Biochemist: Which surface does this nanobody cover on its target, a DUF2285 domain-containing protein from Hyphomicrobiales? I number both chains sequentially, without an antibody scheme.

Target: MPKQPNSHIANAAPTSSVPTGYDEDRMLTYIRLLDASAEGTDWREVARIVLHIDPEREPERAFRAWATHLARARWMTRKRNELRQLHDEWWG

Starting nanobody: QLQLVESGGGLVQAGGSLRLSCTASGSETIVGWFRQGPGKEREFVAYIDLTTGTTYYADSVKGRFTISRDNAKNTLYLQMNSLKSEDTAVYYCAATPLVPRGRLVWGKGTRVTVSS

The two are predicted to dock like this:
Amino acid sequence: MPKQPNSHIANAAPTSSVPTGYDEDRMLTYIRLLDASAEGTDWREVARIVLHIDPEREPERAFRAWATHLARARWMTRKRNELRQLHDEWWG
Amino acid sequence: QLQLVESGGGLVQAGGSLRLSCTASGSETIVGWFRQGPGKEREFVAYIDLTTGTTYYADSVKGRFTISRDNAKNTLYLQMNSLKSEDTAVYYCAATPLVPRGRLVWGKGTRVTVSS
Repeated sequence: MPKQPNSHIANAAPTSSVPTGYDEDRMLTYIRLLDASAEGTDWREVARIVLHIDPEREPERAFRAWATHLARARWMTRKRNELRQLHDEWWG
Repeated sequence: QLQLVESGGGLVQAGGSLRLSCTASGSETIVGWFRQGPGKEREFVAYIDLTTGTTYYADSVKGRFTISRDNAKNTLYLQMNSLKSEDTAVYYCAATPLVPRGRLVWGKGTRVTVSS
């Protein structure tokens, strides 16, 4: 299994209607965002810890990065589930 | 294109209430409220996650401000109760549209002045 690189988080997630290289490199980040959302974690702590943006110094940048990457992560989860469903049908 | 229009600002005495509106022309996924007081940097106030219904409030407004949605009007409200002079600011709504994902769009703001 290839190691996923640690990559810089853009101020906003991609808007492409298909997964990109950026998305592939940040799958762990997306999983962490989804987990934090499900746990009700304070978005400011998520921005600080997961996205490495200080919400007290840069509240607009932190909110933009958090909100857009969470939305992207939810979309990526649907794509991953669609692919897993196809995989299960092939192996099932 | 997504456009956000805030309204409902005005002059109010301390202890009073105002209801701000944010009306959008498109689909939204997360909508937040920010404010910028005189001589201050813009700060986070509250958000609603339209996917889950989850709301979140800054500590300075928790218990006094409530965010809600009118699905029929595609309008989000910020109910501001027990207003203090420290709440004086221009209030902005900001939203991440469903398409294209990854953008944050800002309204032009509505002014709230709380007099003592």

Structural biologist: A mostly helical face, where the target's aromatic Trp43, Phe63 and Trp66 lie among charged residues such as Asp42, Glu60 and Arg74. All structures and outcomes here are computed, so experiments might tell a different story.

Biochemist: What comes of mutating the binder's tyrosine 56 to arginine, just past CDR2, and threonine 96 to isoleucine, in CDR3?

Structural biologist: The pair is predicted to boost binding, and both carry forward. Tyr56 rests against the target's Asp42 and Trp43, whereas arginine forms a salt bridge with Asp42 and a hydrogen bond to the Gly40 backbone. Ile96 settles onto target Ala67 and Thr68, which threonine only grazes, and binder Tyr57 gains a backbone hydrogen bond to target Arg44. Either mutation could be responsible.

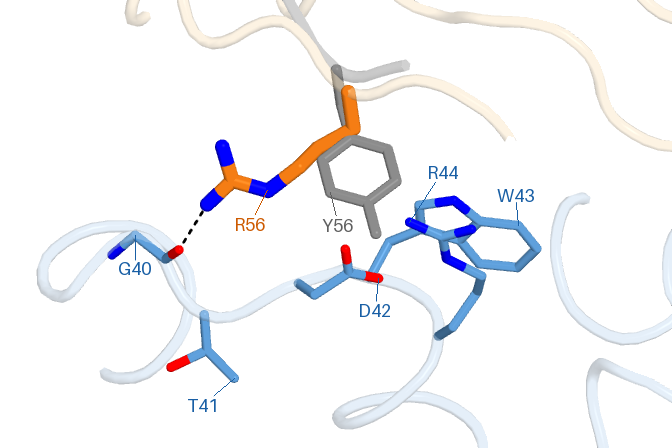
Tyrosine 56 to arginine near target Gly40, Asp42 and Trp43, with the old side chain gray, the new orange and the target's residues blue. These views use one predicted model apiece and draw its polar contacts as dashes; the description keeps to bonds found in a majority of the models.

Biochemist: And returning arginine 56 to tyrosine while changing glycine 102 to serine in CDR3?

Structural biologist: That ranks lower than the best design so far. Ser102 makes a backbone hydrogen bond to target Arg64, where glycine has only faint contacts, but Tyr56 gives up the bonds to target Asp42 and Gly40. That loss may outweigh the gain.

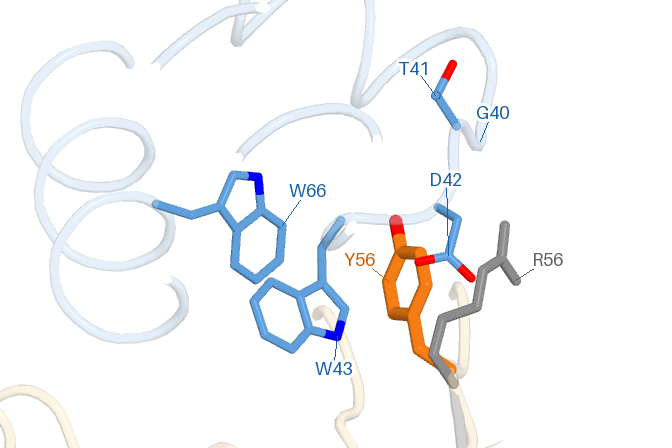
Arginine 56 to tyrosine, beside target Gly40, Asp42 and Trp43.

Biochemist: What about isoleucine 30 to valine, in CDR1?

Structural biologist: It is predicted to diminish binding. Ile30 lies against target Trp66 and Ala67, while valine, a carbon smaller, holds no steady contact. Added packing between binder Arg56 and target Asp42 apparently cannot compensate.

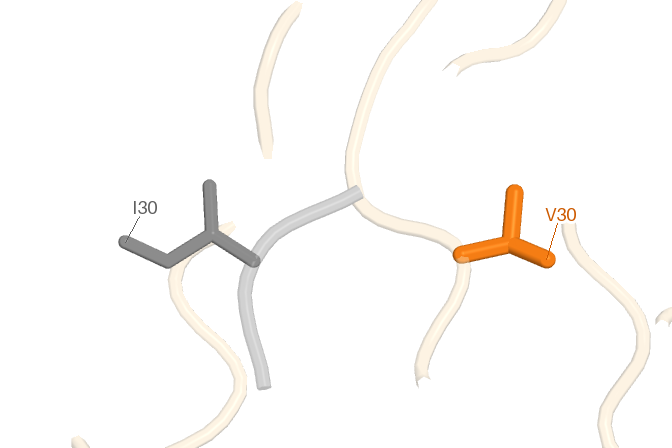
Isoleucine 30 to valine, with the old binder laid onto the new pose.

Biochemist: And isoleucine 30 to tyrosine?

Structural biologist: This design ranks far lower. It has no reliable placement on the target, so contacts cannot explain the drop. Perhaps the ring is too bulky for isoleucine's spot beside target Trp66 and Ala67.

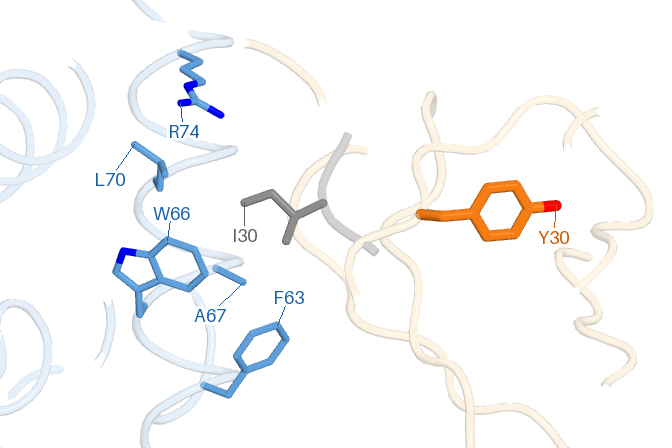
Isoleucine 30 to tyrosine, overlaid on the earlier pose near target Phe63, Trp66 and Ala67.

Biochemist: How does threonine 29 to serine, in CDR1, fare alongside arginine 56 to tyrosine?

Structural biologist: Together they are predicted to be very damaging, and the binding geometry becomes uncertain. Thr29 only brushes target Ala71 and Arg74, while Arg56 pairs with target Asp42. Losing that charge pair may contribute, but the mutations' effects cannot be separated.

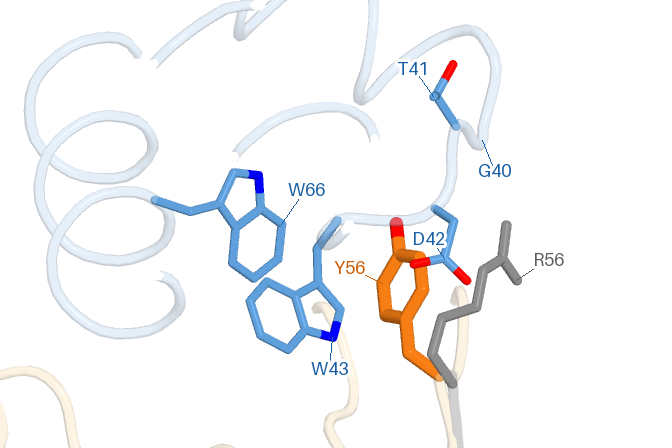
Arginine 56 to tyrosine, with target Asp42, Trp43 and Trp66.

Biochemist: What does threonine 52 to tyrosine do in CDR2?

Structural biologist: The design ranks lower. Threonine hardly reaches target Ser37 and Arg74, whereas tyrosine leans on Ser37 and Ala38. Other contacts appear too, including a hydrogen bond from binder Asp49 to target Ser37, so the contacts leave this result unexplained.

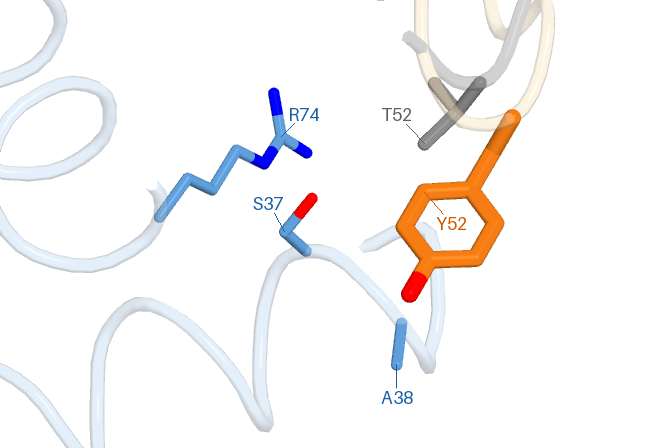
Threonine 52 to tyrosine, near target Ser37, Ala38 and Arg74.

Biochemist: And tyrosine 47 to isoleucine, on the strand entering CDR2?

Structural biologist: That is predicted to be advantageous, and it joins the best design so far. Both side chains meet target Trp43, Phe63 and Trp66. However, binder Thr51 now hydrogen-bonds to target Arg74, and Arg56 lies against target Asp42 and Trp43. A smaller hydrophobic residue may let its neighbours seat more closely.

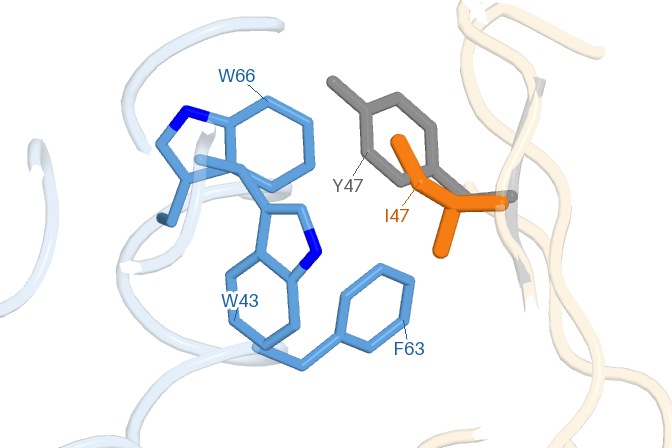
Tyrosine 47 to isoleucine, with target Trp43, Phe63 and Trp66.

Biochemist: What about threonine 51 to isoleucine, in CDR2?

Structural biologist: It is predicted to diminish binding sharply, with no dependable model of the complex. Thr51 both touches and hydrogen-bonds to target Arg74. Isoleucine is larger and lacks the hydroxyl, which probably suits that charged neighbour poorly.

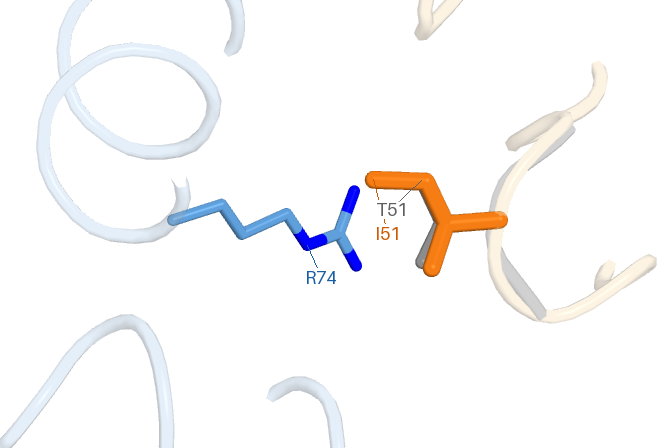
Threonine 51 to isoleucine, overlaid on the earlier pose beside target Arg74.

Biochemist: And glycine 102 to arginine?

Structural biologist: It ranks far lower, and the binder cannot be placed with confidence. Gly102 skims target Thr15 and Thr68. A long, charged side chain might crowd that space or reshape CDR3, though this is conjecture.

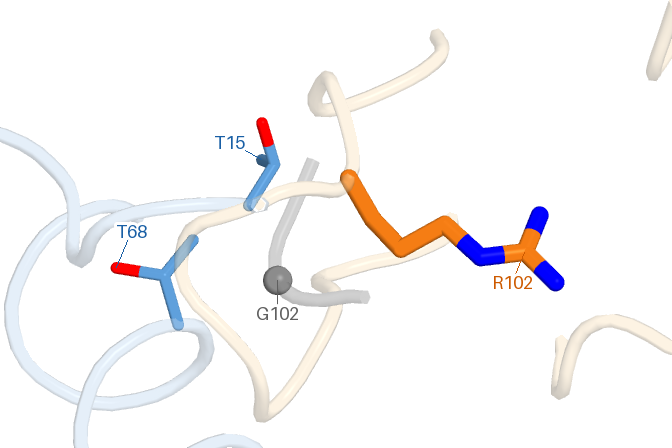
Glycine 102 to arginine, overlaid on the earlier pose near target Thr15 and Thr68.

Biochemist: Suppose isoleucine 30 to tyrosine comes with arginine 101 to glutamine, in CDR3?

Structural biologist: The combination is predicted to be severely damaging, leaving no clear binding mode. In the best design so far, Ile30 nestles against target Phe63, Trp66, Ala67 and Leu70, while Arg101 scarcely meets target Thr15. Tyr30 causes a large drop alone in an earlier design, so it may suffice here.

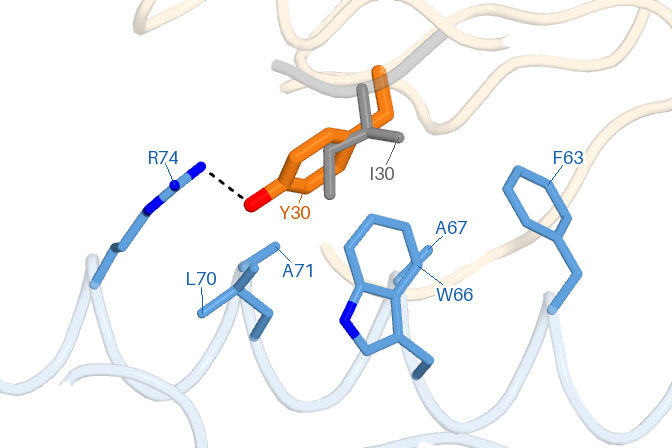
Isoleucine 30 to tyrosine, among target Phe63, Trp66, Ala67 and Leu70.

Biochemist: How about aspartate 49 to histidine, in CDR2?

Structural biologist: That design ranks much lower and has no trustworthy pose. Asp49 forms a salt bridge with target Arg74. Histidine, bulkier and lacking the negative charge, presumably cannot stand in for it.

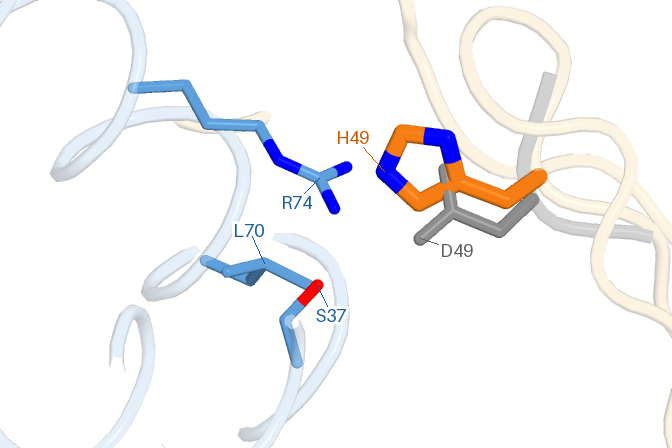
Aspartate 49 to histidine, overlaid on the earlier pose near target Ser37, Leu70 and Arg74.

Biochemist: What follows from threonine 29 to isoleucine, plus arginine 103 to isoleucine in CDR3?

Structural biologist: They are predicted to diminish binding. Ile29 sits against target Ala71 and Ile103 against target Thr15, firming up marginal contacts. That does not account for the decline, and neither mutation can be singled out.

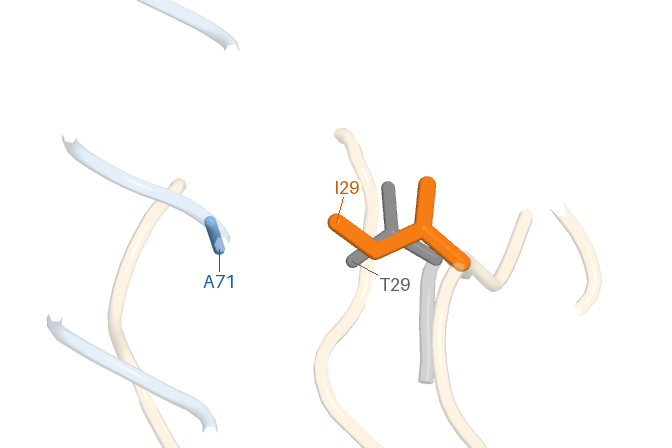
Threonine 29 to isoleucine, beside target Ala71.

Biochemist: And isoleucine 30 to threonine?

Structural biologist: A far lower ranking results, with no convincing complex. Threonine is branched like isoleucine but smaller and polar, probably a poor match for the hydrophobic patch of target Phe63, Trp66, Ala67 and Leu70.

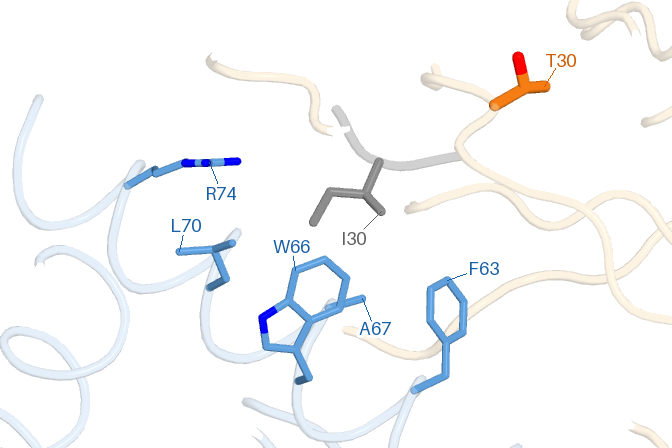
Isoleucine 30 to threonine, overlaid on the earlier pose by target Phe63, Trp66, Ala67 and Leu70.

Biochemist: What about threonine 51 to tyrosine with alanine 94 to tryptophan, at the base of CDR3?

Structural biologist: The pair is predicted to be highly damaging, and the binder's position is unresolved. Thr51 hydrogen-bonds to target Arg74, and Ala94 just reaches target Phe63. Either large ring could disrupt the fit.

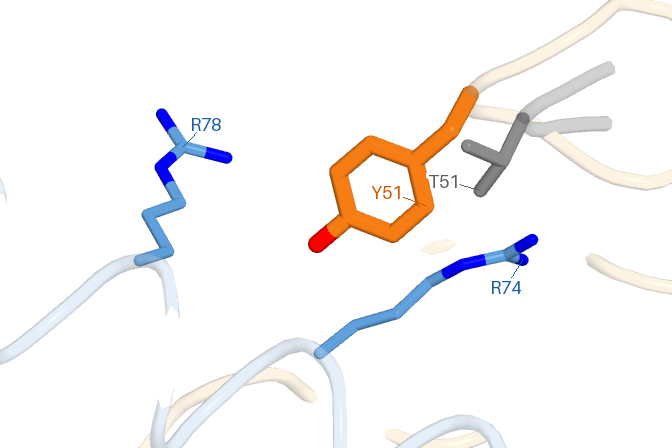
Threonine 51 to tyrosine, near target Arg74 and Arg78.

Biochemist: And leucine 104 to glutamate, late in CDR3?

Structural biologist: It is predicted to diminish binding greatly, and no reliable arrangement emerges. Leu104 rests on target Phe63 and Arg64. Glutamate could in principle pair with that arginine, but burying a charge against phenylalanine is likely costly.

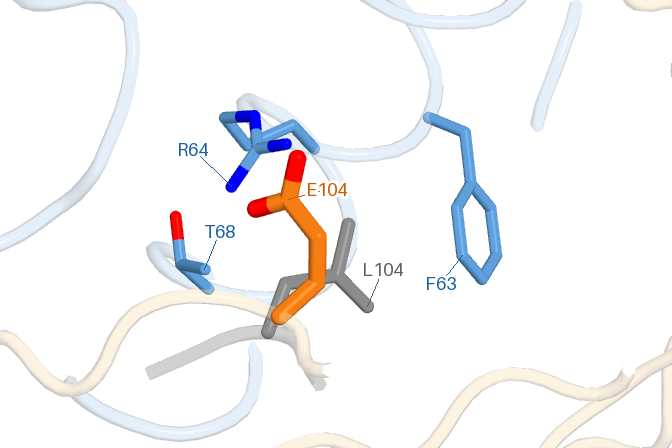
Leucine 104 to glutamate, overlaid on the earlier pose near target Phe63, Arg64 and Thr68.

Biochemist: How does arginine 101 to proline fare?

Structural biologist: It is predicted to boost binding greatly and is carried forward. Proline sits against target Thr15, which arginine only grazes. Its ring also restricts the backbone and may steady CDR3, a possible reason why so modest a change in contact has so large an effect.

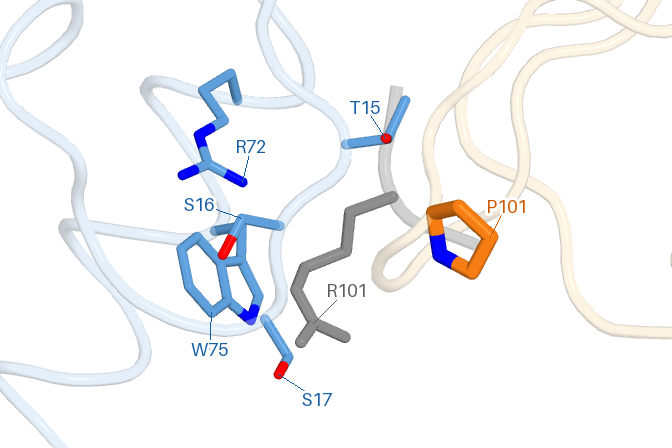
Arginine 101 to proline, near target Thr15, Ser17 and Trp75.

Biochemist: And isoleucine 30 to valine in this background?

Structural biologist: It ranks lower than the best design so far. Valine keeps target Phe63 and Trp66 but loses Ala67, again suggesting that isoleucine's extra carbon helps fill the site.

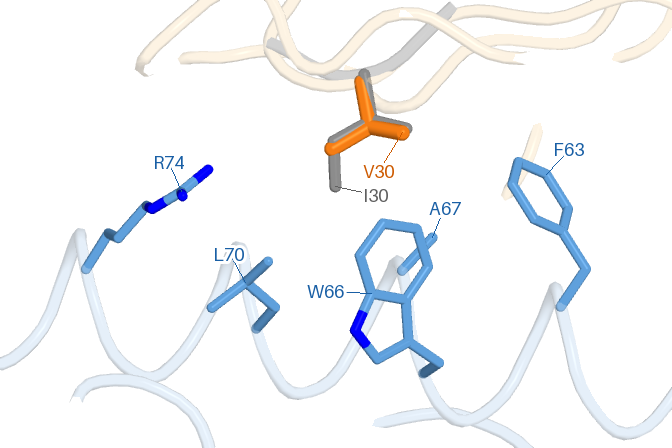
Isoleucine 30 to valine, with target Phe63, Trp66 and Ala67.

Biochemist: Which design is best overall?

Structural biologist: The one combining tyrosine 47 to isoleucine, tyrosine 56 to arginine, threonine 96 to isoleucine and arginine 101 to proline. It ranks far higher than the start, and its interface is predicted with confidence.

Its sequence: QLQLVESGGGLVQAGGSLRLSCTASGSETIVGWFRQGPGKEREFVAIIDLTTGTTRYADSVKGRFTISRDNAKNTLYLQMNSLKSEDTAVYYCAAIPLVPPGRLVWGKGTRVTVSS

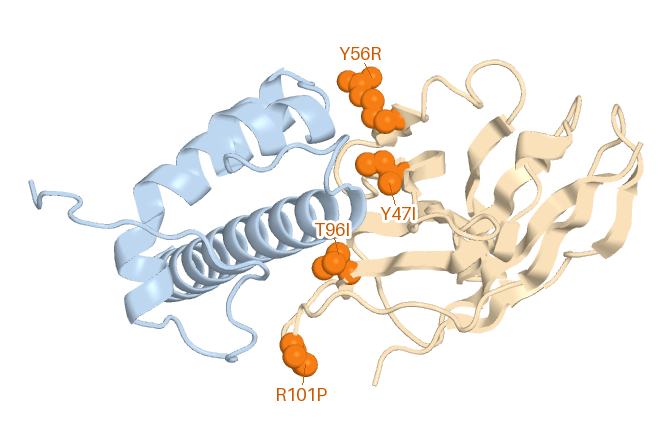
The whole final complex, with the target pale blue, the binder pale orange and side chains that differ from the start as orange spheres.

Biochemist: So what does this target want from a binder?

Structural biologist: The predictions favor hydrophobic cover for the target's Trp43, Phe63, Trp66 and Ala67, supplied by the binder's Ile30, Phe34, Phe44, Ile47, Ile96 and Leu104. Fit appears to matter: isoleucine outranks valine, threonine and tyrosine at position 30, and tyrosine at 47.

Around that core, they favor complementary polar groups: binder Asp49 and Thr51 for target Arg74, and probably Arg56 for target Asp42 and Gly40, although that position never changes alone. In CDR3 they favor proline at 101, against target Thr15.

They argue against bulky replacements at binder position 51, histidine at 49, tyrosine at 52, arginine at 102 and glutamate at 104. Extra contacts at the margins do not by themselves improve predicted binding.